The target is a bacterial MerR family transcriptional regulator.

Target sequence: MTMPAKDEPFYQISQVSKLLGITSDRLRTYEEEGLIKPYRARHSKDGKRLFSQEEIEWLEIIRELIKLGVTIPVIRVFLSCKLKSGKAFLRAKDGDILKLIEKLYLHPVYRKLIS

Starting nanobody, numbered sequentially: QVQLVESGGGPVEAGGSLRLSCAASGRTSDILTMAWFRQAPGKEREFLSVLNLDVGYMSIADSVKGRFTMSRDPAKITVYLQMNGLKPEDTAVYYCAASNTNLLRLLRLPSGYDDWGQGTQVTVSS

The two are predicted to dock like this:
């Protein structure tokens, strides 16, 4: 079987749960909190969620932030901020958090969320 | 027990290409994941690529994205690393690793793997 394109919706929530060690209920919560918007076969809440490879990478970053103690409301505040050209406005004295936030701002999934 | 044998390394000129192979044998039915790492002299092992055989998910490190590609032969539990546009800084011993876990966070670290090949040397001349 040919591997899907990086942005192609392909993986079901149970497969993503296996890869990330995040329960399906927690993944549904991330969608409800606006951290991700996976493809739905019927464009409704009843349709099966399909995730792309890019979305799995995005969720890994979200998981790492949460493990470092960043709460979901704080992640949403970061995602609602816009990077100004030529400046970085989000700095953490703990360099790991800053690096992860910068990865989110540069990630293709971020563009989909703010569009 | 799982035995992993890498092949395909050797000298290559900068800008050239190599294709590494890793063949798994033994108790291969327990393998859920296979990966490529490399280790340059004086450095720690660096994650390059992972293929989860259970889900069919592949990921590659940003440092080699666009130049390296991982693929598989499902019939033989064999994985490949195609390396294009090679640079002198790619000079390293390349290792294949296998694991019975699906957790990607663990699988990007050498400690996530219990089974390793002997490594194959890649040397890129300028």
């Amino acid at each position: 079987m040919t591997m899907p394109a990086k942005d192609e919706p392909f993986y079901q929530i149970s497969q993503v749960s296996k890869l990330l060690g995040i329960t399906s209920d927690r993944l549904r919560t991330y969608e409800e909190e606006g951290l991700i918007k996976p493809y739905r076969a019927r464009h409704s809440k009843d349709g099966k969620r399909l995730f792309s490879q890019e979305e799995i990478e995005w969720l890994e970053i979200i998981r790492e932030l949460i493990k470092l103690g960043v709460t979901i409301p704080v992640i949403r505040v970061f995602l609602s901020c816009k990077l100004k050209s030529g400046k970085a406005f989000l700095r953490a004295k703990d360099g790991d958090i800053l690096k992860l936030i910068e990865k989110l701002y540069l990630h293709p999934v971020y563009r989909k969320l703010i569009s | 027990q799982v035995q992993l044998v890498e092949s395909g390394g050797g000298p290559v000129e900068a800008g050239g290409s190599l294709r590494l192979s890793c063949a798994a044998s033994g108790r291969t039915s327990d393998i859920l994941t296979m990966a490529w790492f490399r280790q340059a002299p004086g450095k720690e092992r660096e994650f390059l690529s992972v293929l989860n055989l259970d889900v069919g998910y592949m990921s590659i490190a940003d440092s080699v994205k666009g130049r390296f590609t991982m693929s598989r032969d499902p019939a033989k539990i064999t994985v490949y690393l195609q390396m294009n546009g090679l640079k002198p800084e790619d000079t390293a011993v390349y290792y294949c690793a296998a694991s019975n876990t699906n957790l990607l966070r663990l699988l990007r670290l050498p400690s996530g793997y219990d089974d390793w090949g002997q490594g194959t040397q890649v040397t890129v001349s300028s």

All structures and binding outcomes here are computed predictions, and none comes from an assay.

Round 1 made Y57W in the binder's CDR2, and it underperformed the starting design in silico. The tyrosine had rested against target Y11, L19, Q53 and I56, a largely hydrophobic patch. Tryptophan gave no reliable pose, possibly because its larger ring fitted poorly there. The starting design remained the reference.

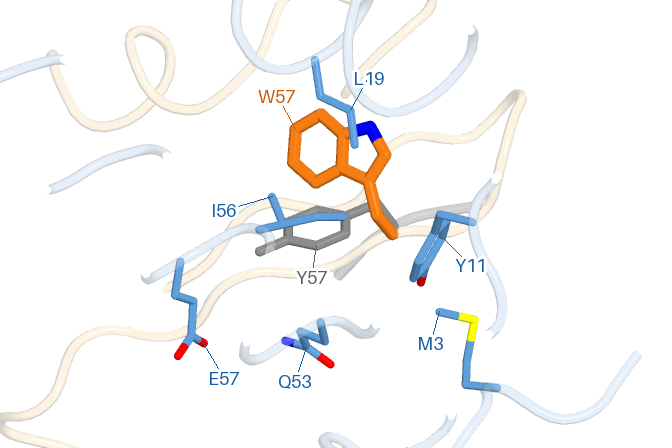
Y57W overlaid on the earlier pose near target Y11, L19, Q53 and I56, with the old side chain gray, the new one orange and target residues blue. Each close-up shows one of several predicted models, with close polar atoms joined by dashes; the text goes by what most predictions agree on, which may be fewer bonds.

Round 2 combined V55I/G56L in CDR2 with N102W in CDR3 and outperformed the reference in silico by a wide margin. I55 kept valine's contacts with target Y11, Q15 and L19. L56 retained the backbone hydrogen bond to target Y11 and added packing against M1 and M3. Where N102 had reached only target K18, W102 also covered Q15 and L19.

Binder L103 gained contact with target L20, while binder N52 lost its packing on L19 and binder D54 its salt bridge to K18. The extra nonpolar surface probably outweighed those losses, though no single substitution can be credited. This became the reference.

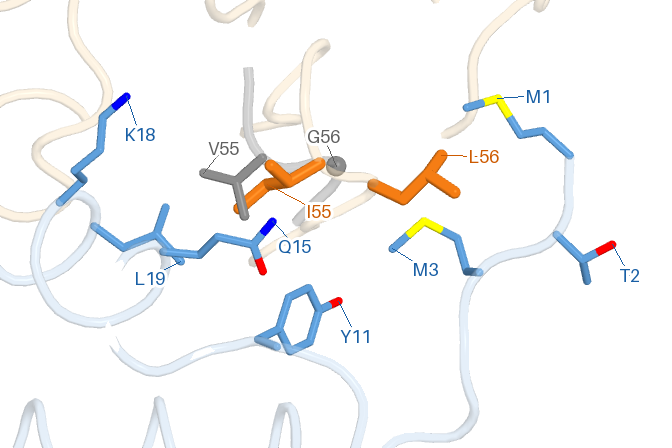
V55I and G56L beside target M1, M3, Y11, Q15 and L19.

In round 3, L56F/Y57K/L103M underperformed badly in silico. The variant could not be placed with confidence, so its contacts are unknown. Putting a charged lysine where tyrosine had covered target L19 and I56 is a plausible cause, but the other substitutions may have contributed.

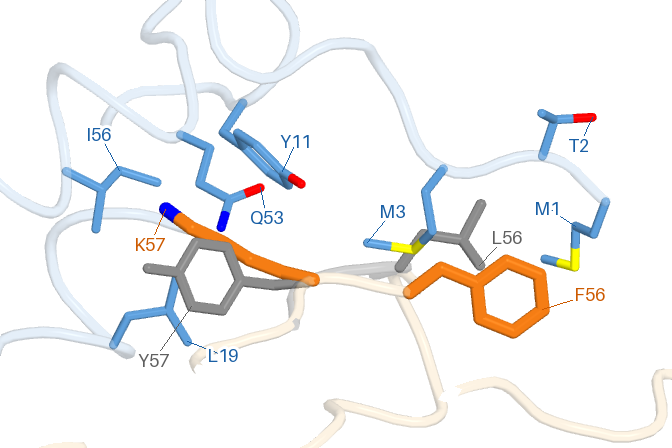
Y57K and L56F overlaid on the earlier pose near target M1, M3, Y11, L19 and I56.

M58I/L104V, in round 4, also underperformed heavily in silico. Binder M58 had made a backbone hydrogen bond to target Q53, and binder L104 had both packed against target L19 and bonded to it backbone to backbone. No dependable pose emerged. Side chains can affect such bonds by shifting a loop, but which substitution did the harm is unclear.

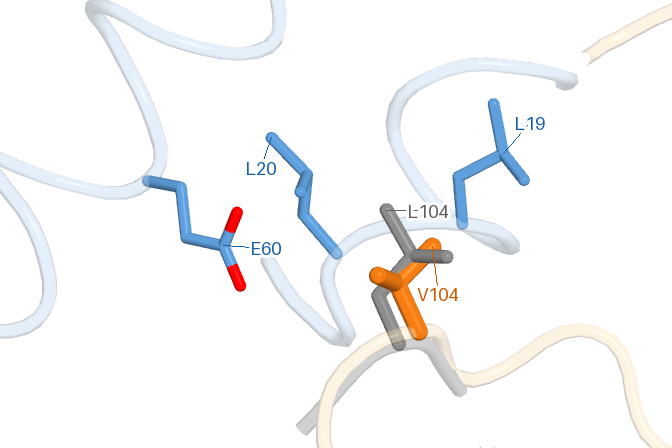
L104V near target L19, L20 and E60.

Round 5 tried Y57F/L104I, which outperformed the reference in silico and replaced it. F57 touched the same target residues as tyrosine, suggesting that the hydroxyl was dispensable. I104 preserved both the backbone bond and the packing with target L19, while binder L103 lost its packing on L20. These contacts do not explain the gain, and either substitution could be responsible.

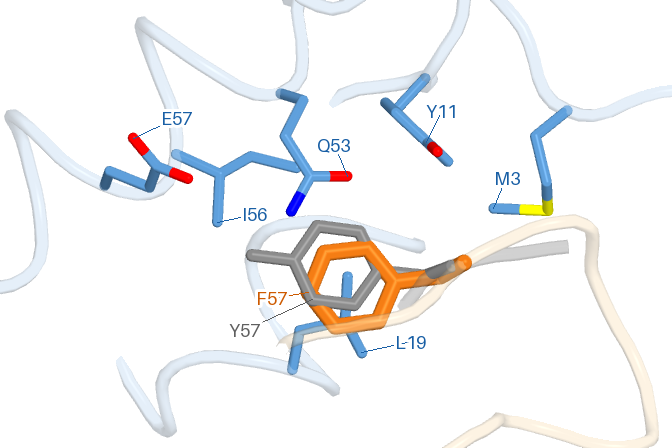
Y57F among target Y11, L19, Q53 and I56.

Round 6 tested R105K in CDR3, and it underperformed by a large margin in silico. The arginine had sat near target R63 and K67, both also positive, whereas lysine only grazed R63. Binder I55, L56 and L103 even gained packing on target L19, P4 and L20, respectively. The contacts give no reason for the decline.

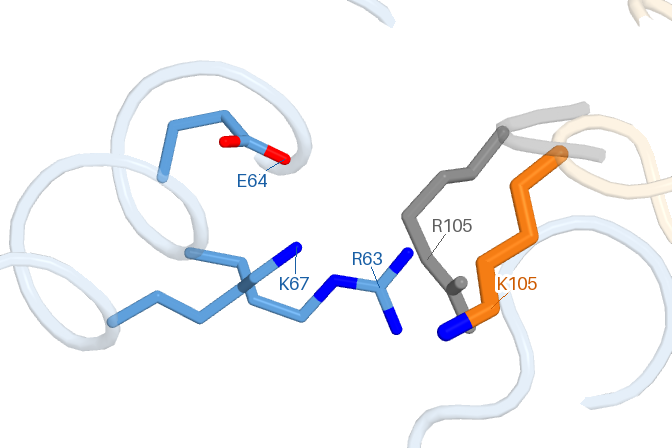
R105K near target R63, E64 and K67.

With I55D/S59Y in round 7, the design underperformed severely in silico. Binder I55 had lain against target Y11 and Q15, while S59, also in CDR2, had only brushed target Q53. The pose became uncertain. Burying an aspartate in place of isoleucine would probably be costly, although the bulky tyrosine cannot be ruled out.

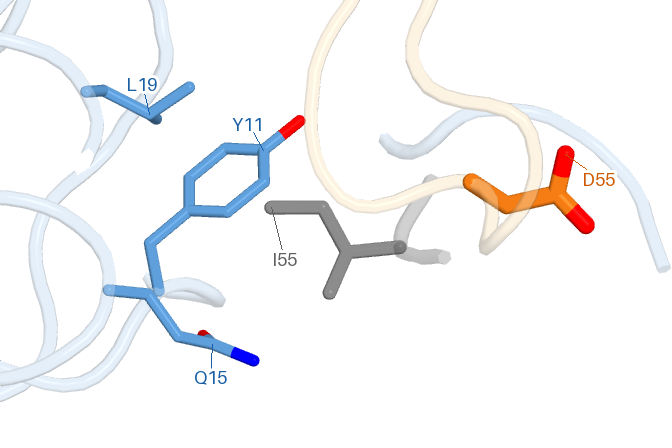
I55D overlaid on the earlier pose near target Y11, Q15 and L19.

S59L alone, in round 8, outperformed the reference in silico and was carried forward. Leucine remained at the edge of the interface, lightly touching target E57 as well as Q53. Such faint contact hardly explains the improvement, though leucine may have steadied the neighboring stretch of CDR2.

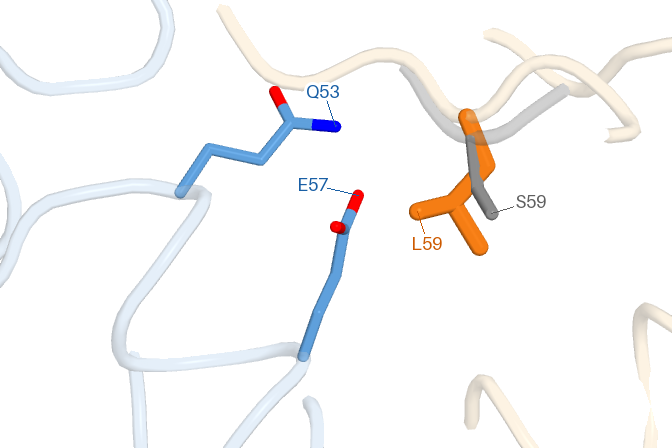
S59L beside target Q53 and E57.

Round 9 introduced F57V, which strongly underperformed the new reference in silico. Phenylalanine had spanned target Y11, L19, Q53 and I56, and valine produced no trustworthy pose. Being hydrophobic was apparently not enough here, since valine is probably too short to fill the space the ring occupied.

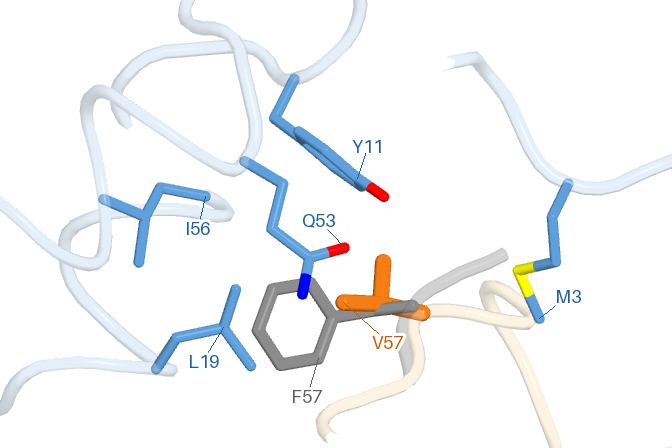
F57V overlaid on the earlier pose near target Y11, L19, Q53 and I56.

In round 10, F57W/R105K underperformed sharply in silico. It replaced both the ring lying across target Y11 and L19 and the arginine near target K67, and the binder had no convincing placement. Tryptophan at 57 and lysine at 105 had each done poorly alone, so both may have contributed.

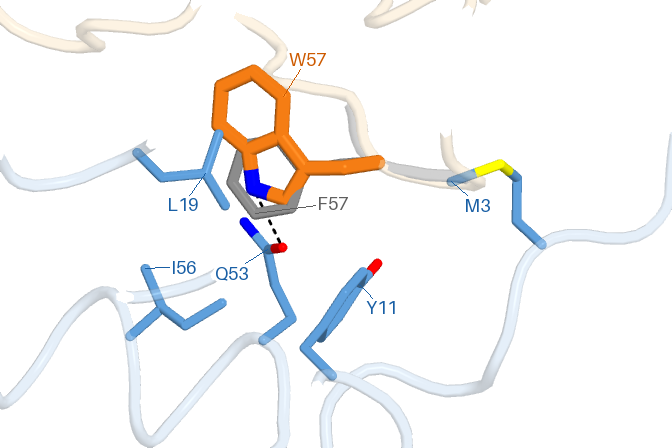
F57W near target Y11, L19, Q53 and I56.

Round 11 brought F57W/W102Y/L103M, which underperformed greatly in silico. W57 still packed against target Y11 and L19 but no longer against Q53 or I56. Y102 held on to target K18 alone, giving up Q15 and L19. M103 settled against target G21, which leucine had only skimmed, and binder I55 gained packing on L19. The reduced coverage by both aromatic residues probably outweighed those additions.

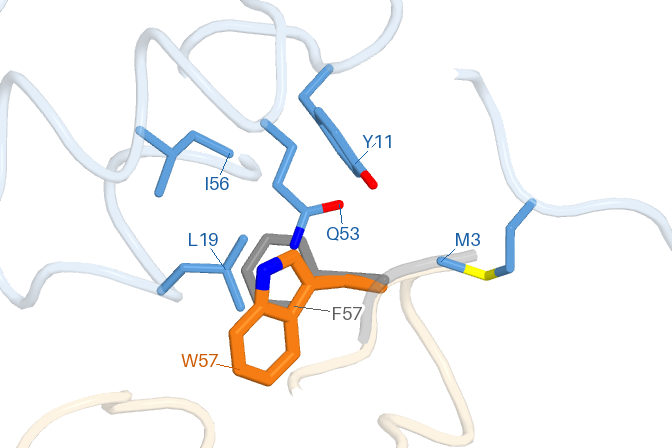
F57W with target M3, Y11, L19, Q53 and I56.

L51Y/F57W followed in round 12 and underperformed by a long way in silico. Binder L51, in CDR2, had made only glancing contact with target M3, while F57 had been central to the interface. The model found no reliable arrangement. Since tryptophan at 57 had already been unfavorable alone, this says little about tyrosine at 51.

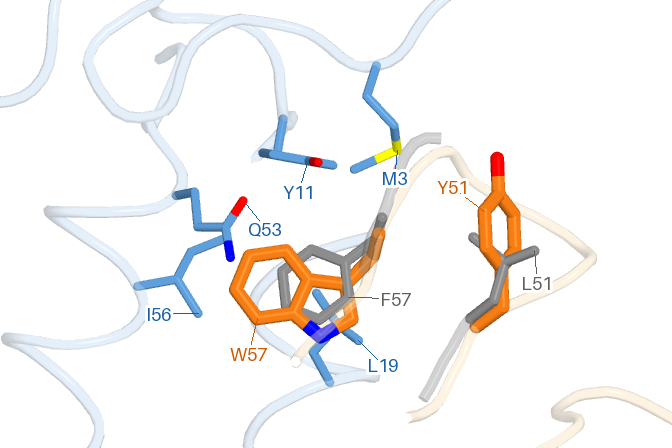
F57W and L51Y near target M3, Y11, L19, Q53 and I56.

Round 13 paired I55A/R105Y, and the variant underperformed drastically in silico. Alanine removed most of the side chain that had met target Y11 and Q15, while tyrosine replaced the arginine near target K67. With no credible pose, lost packing at 55 is a reasonable guess, but it cannot be separated from the effect at 105.

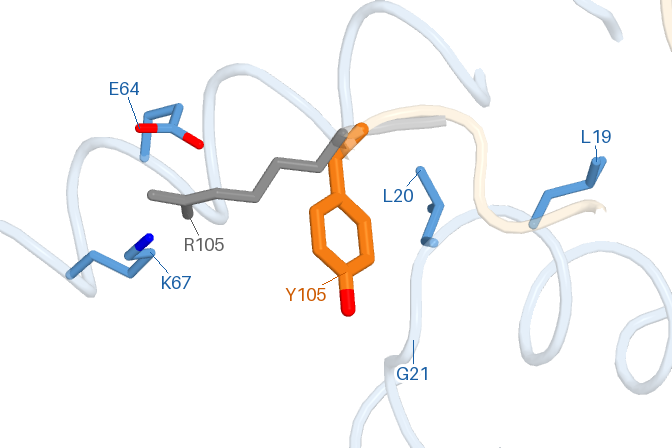
R105Y overlaid on the earlier pose near target L19, L20, E64 and K67.

R105V on its own, in round 14, underperformed steeply in silico. Valine removed the positive charge near target K67 and made only marginal contact with E60 and E64. Relieving that apparent repulsion might have seemed helpful, yet both neutral valine and positive lysine did much worse than arginine. Something specific to arginine seems to matter, and the contacts do not reveal what.

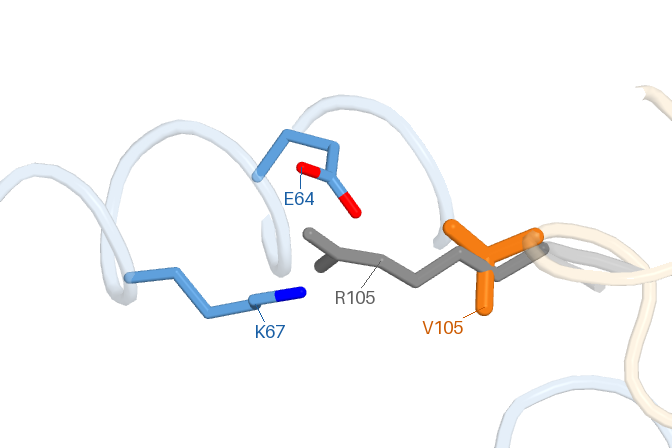
R105V near target E64 and K67.

Round 15 made N52T/L103E, which underperformed the reference in silico by a large amount. In CDR2, N52 had grazed target L19, and T52 made no consistent contact. E103, like leucine, only skimmed target K18 through G21, with no salt bridge to K18. Binder I55 lost its packing on target Y11 and binder M58 its packing on M3, hinting that CDR2 had shifted.

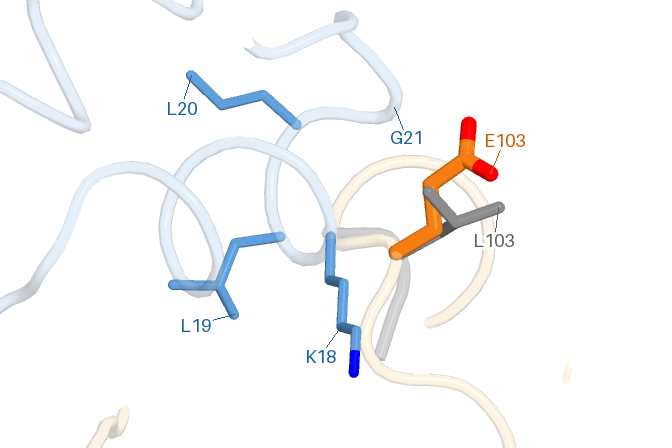
L103E beside target K18, L19, L20 and G21.

The best design overall was the round 8 reference, carrying V55I/G56L/Y57F/S59L/N102W/L104I. It far outperformed the starting nanobody in silico and had a confidently predicted interface.

Its sequence: QVQLVESGGGPVEAGGSLRLSCAASGRTSDILTMAWFRQAPGKEREFLSVLNLDILFMLIADSVKGRFTMSRDPAKITVYLQMNGLKPEDTAVYYCAASNTWLIRLLRLPSGYDDWGQGTQVTVSS

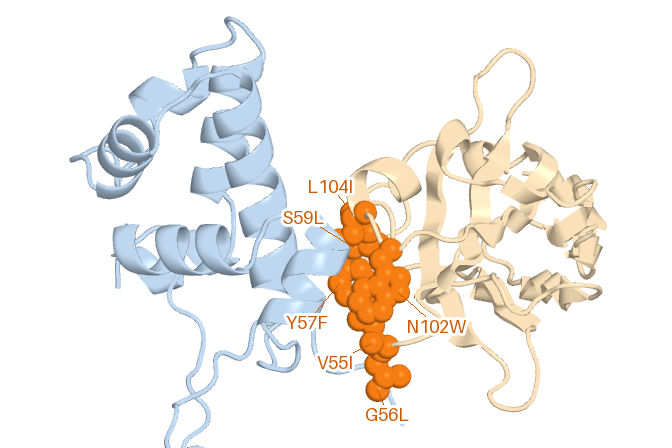
The whole complex, with the target pale blue, the binder pale orange and side chains that differ from the start as orange spheres.

For this target, the predictions favor well-fitted hydrophobic coverage of Y11, L19 and their neighbors. Binder position 57 did best with a single aromatic ring spanning target Y11, L19, Q53 and I56. The favored design surrounded that ring with isoleucine at 55 against target Y11 and Q15, leucine at 56 against M1 and F10, and methionine at 58 against M3. Leucine was preferred to serine at the peripheral position 59. In CDR3, it used tryptophan at 102 across target Q15, K18 and L19, and isoleucine at 104 against L19 and E60.

The modelled polar anchors worth preserving are the backbone hydrogen bonds from binder 56, 58 and 104 to target Y11, Q53 and L19, respectively, and the salt bridge from binder R108 to target E60. The predictions also favor keeping arginine at 105, despite its positive neighbor on the target.

They argue most directly against tryptophan or valine at 57 and lysine or valine at 105. Charged residues at 55, 57 or 103 and smaller side chains at 55, 102 or 104 also look risky, though these were tested only alongside other substitutions.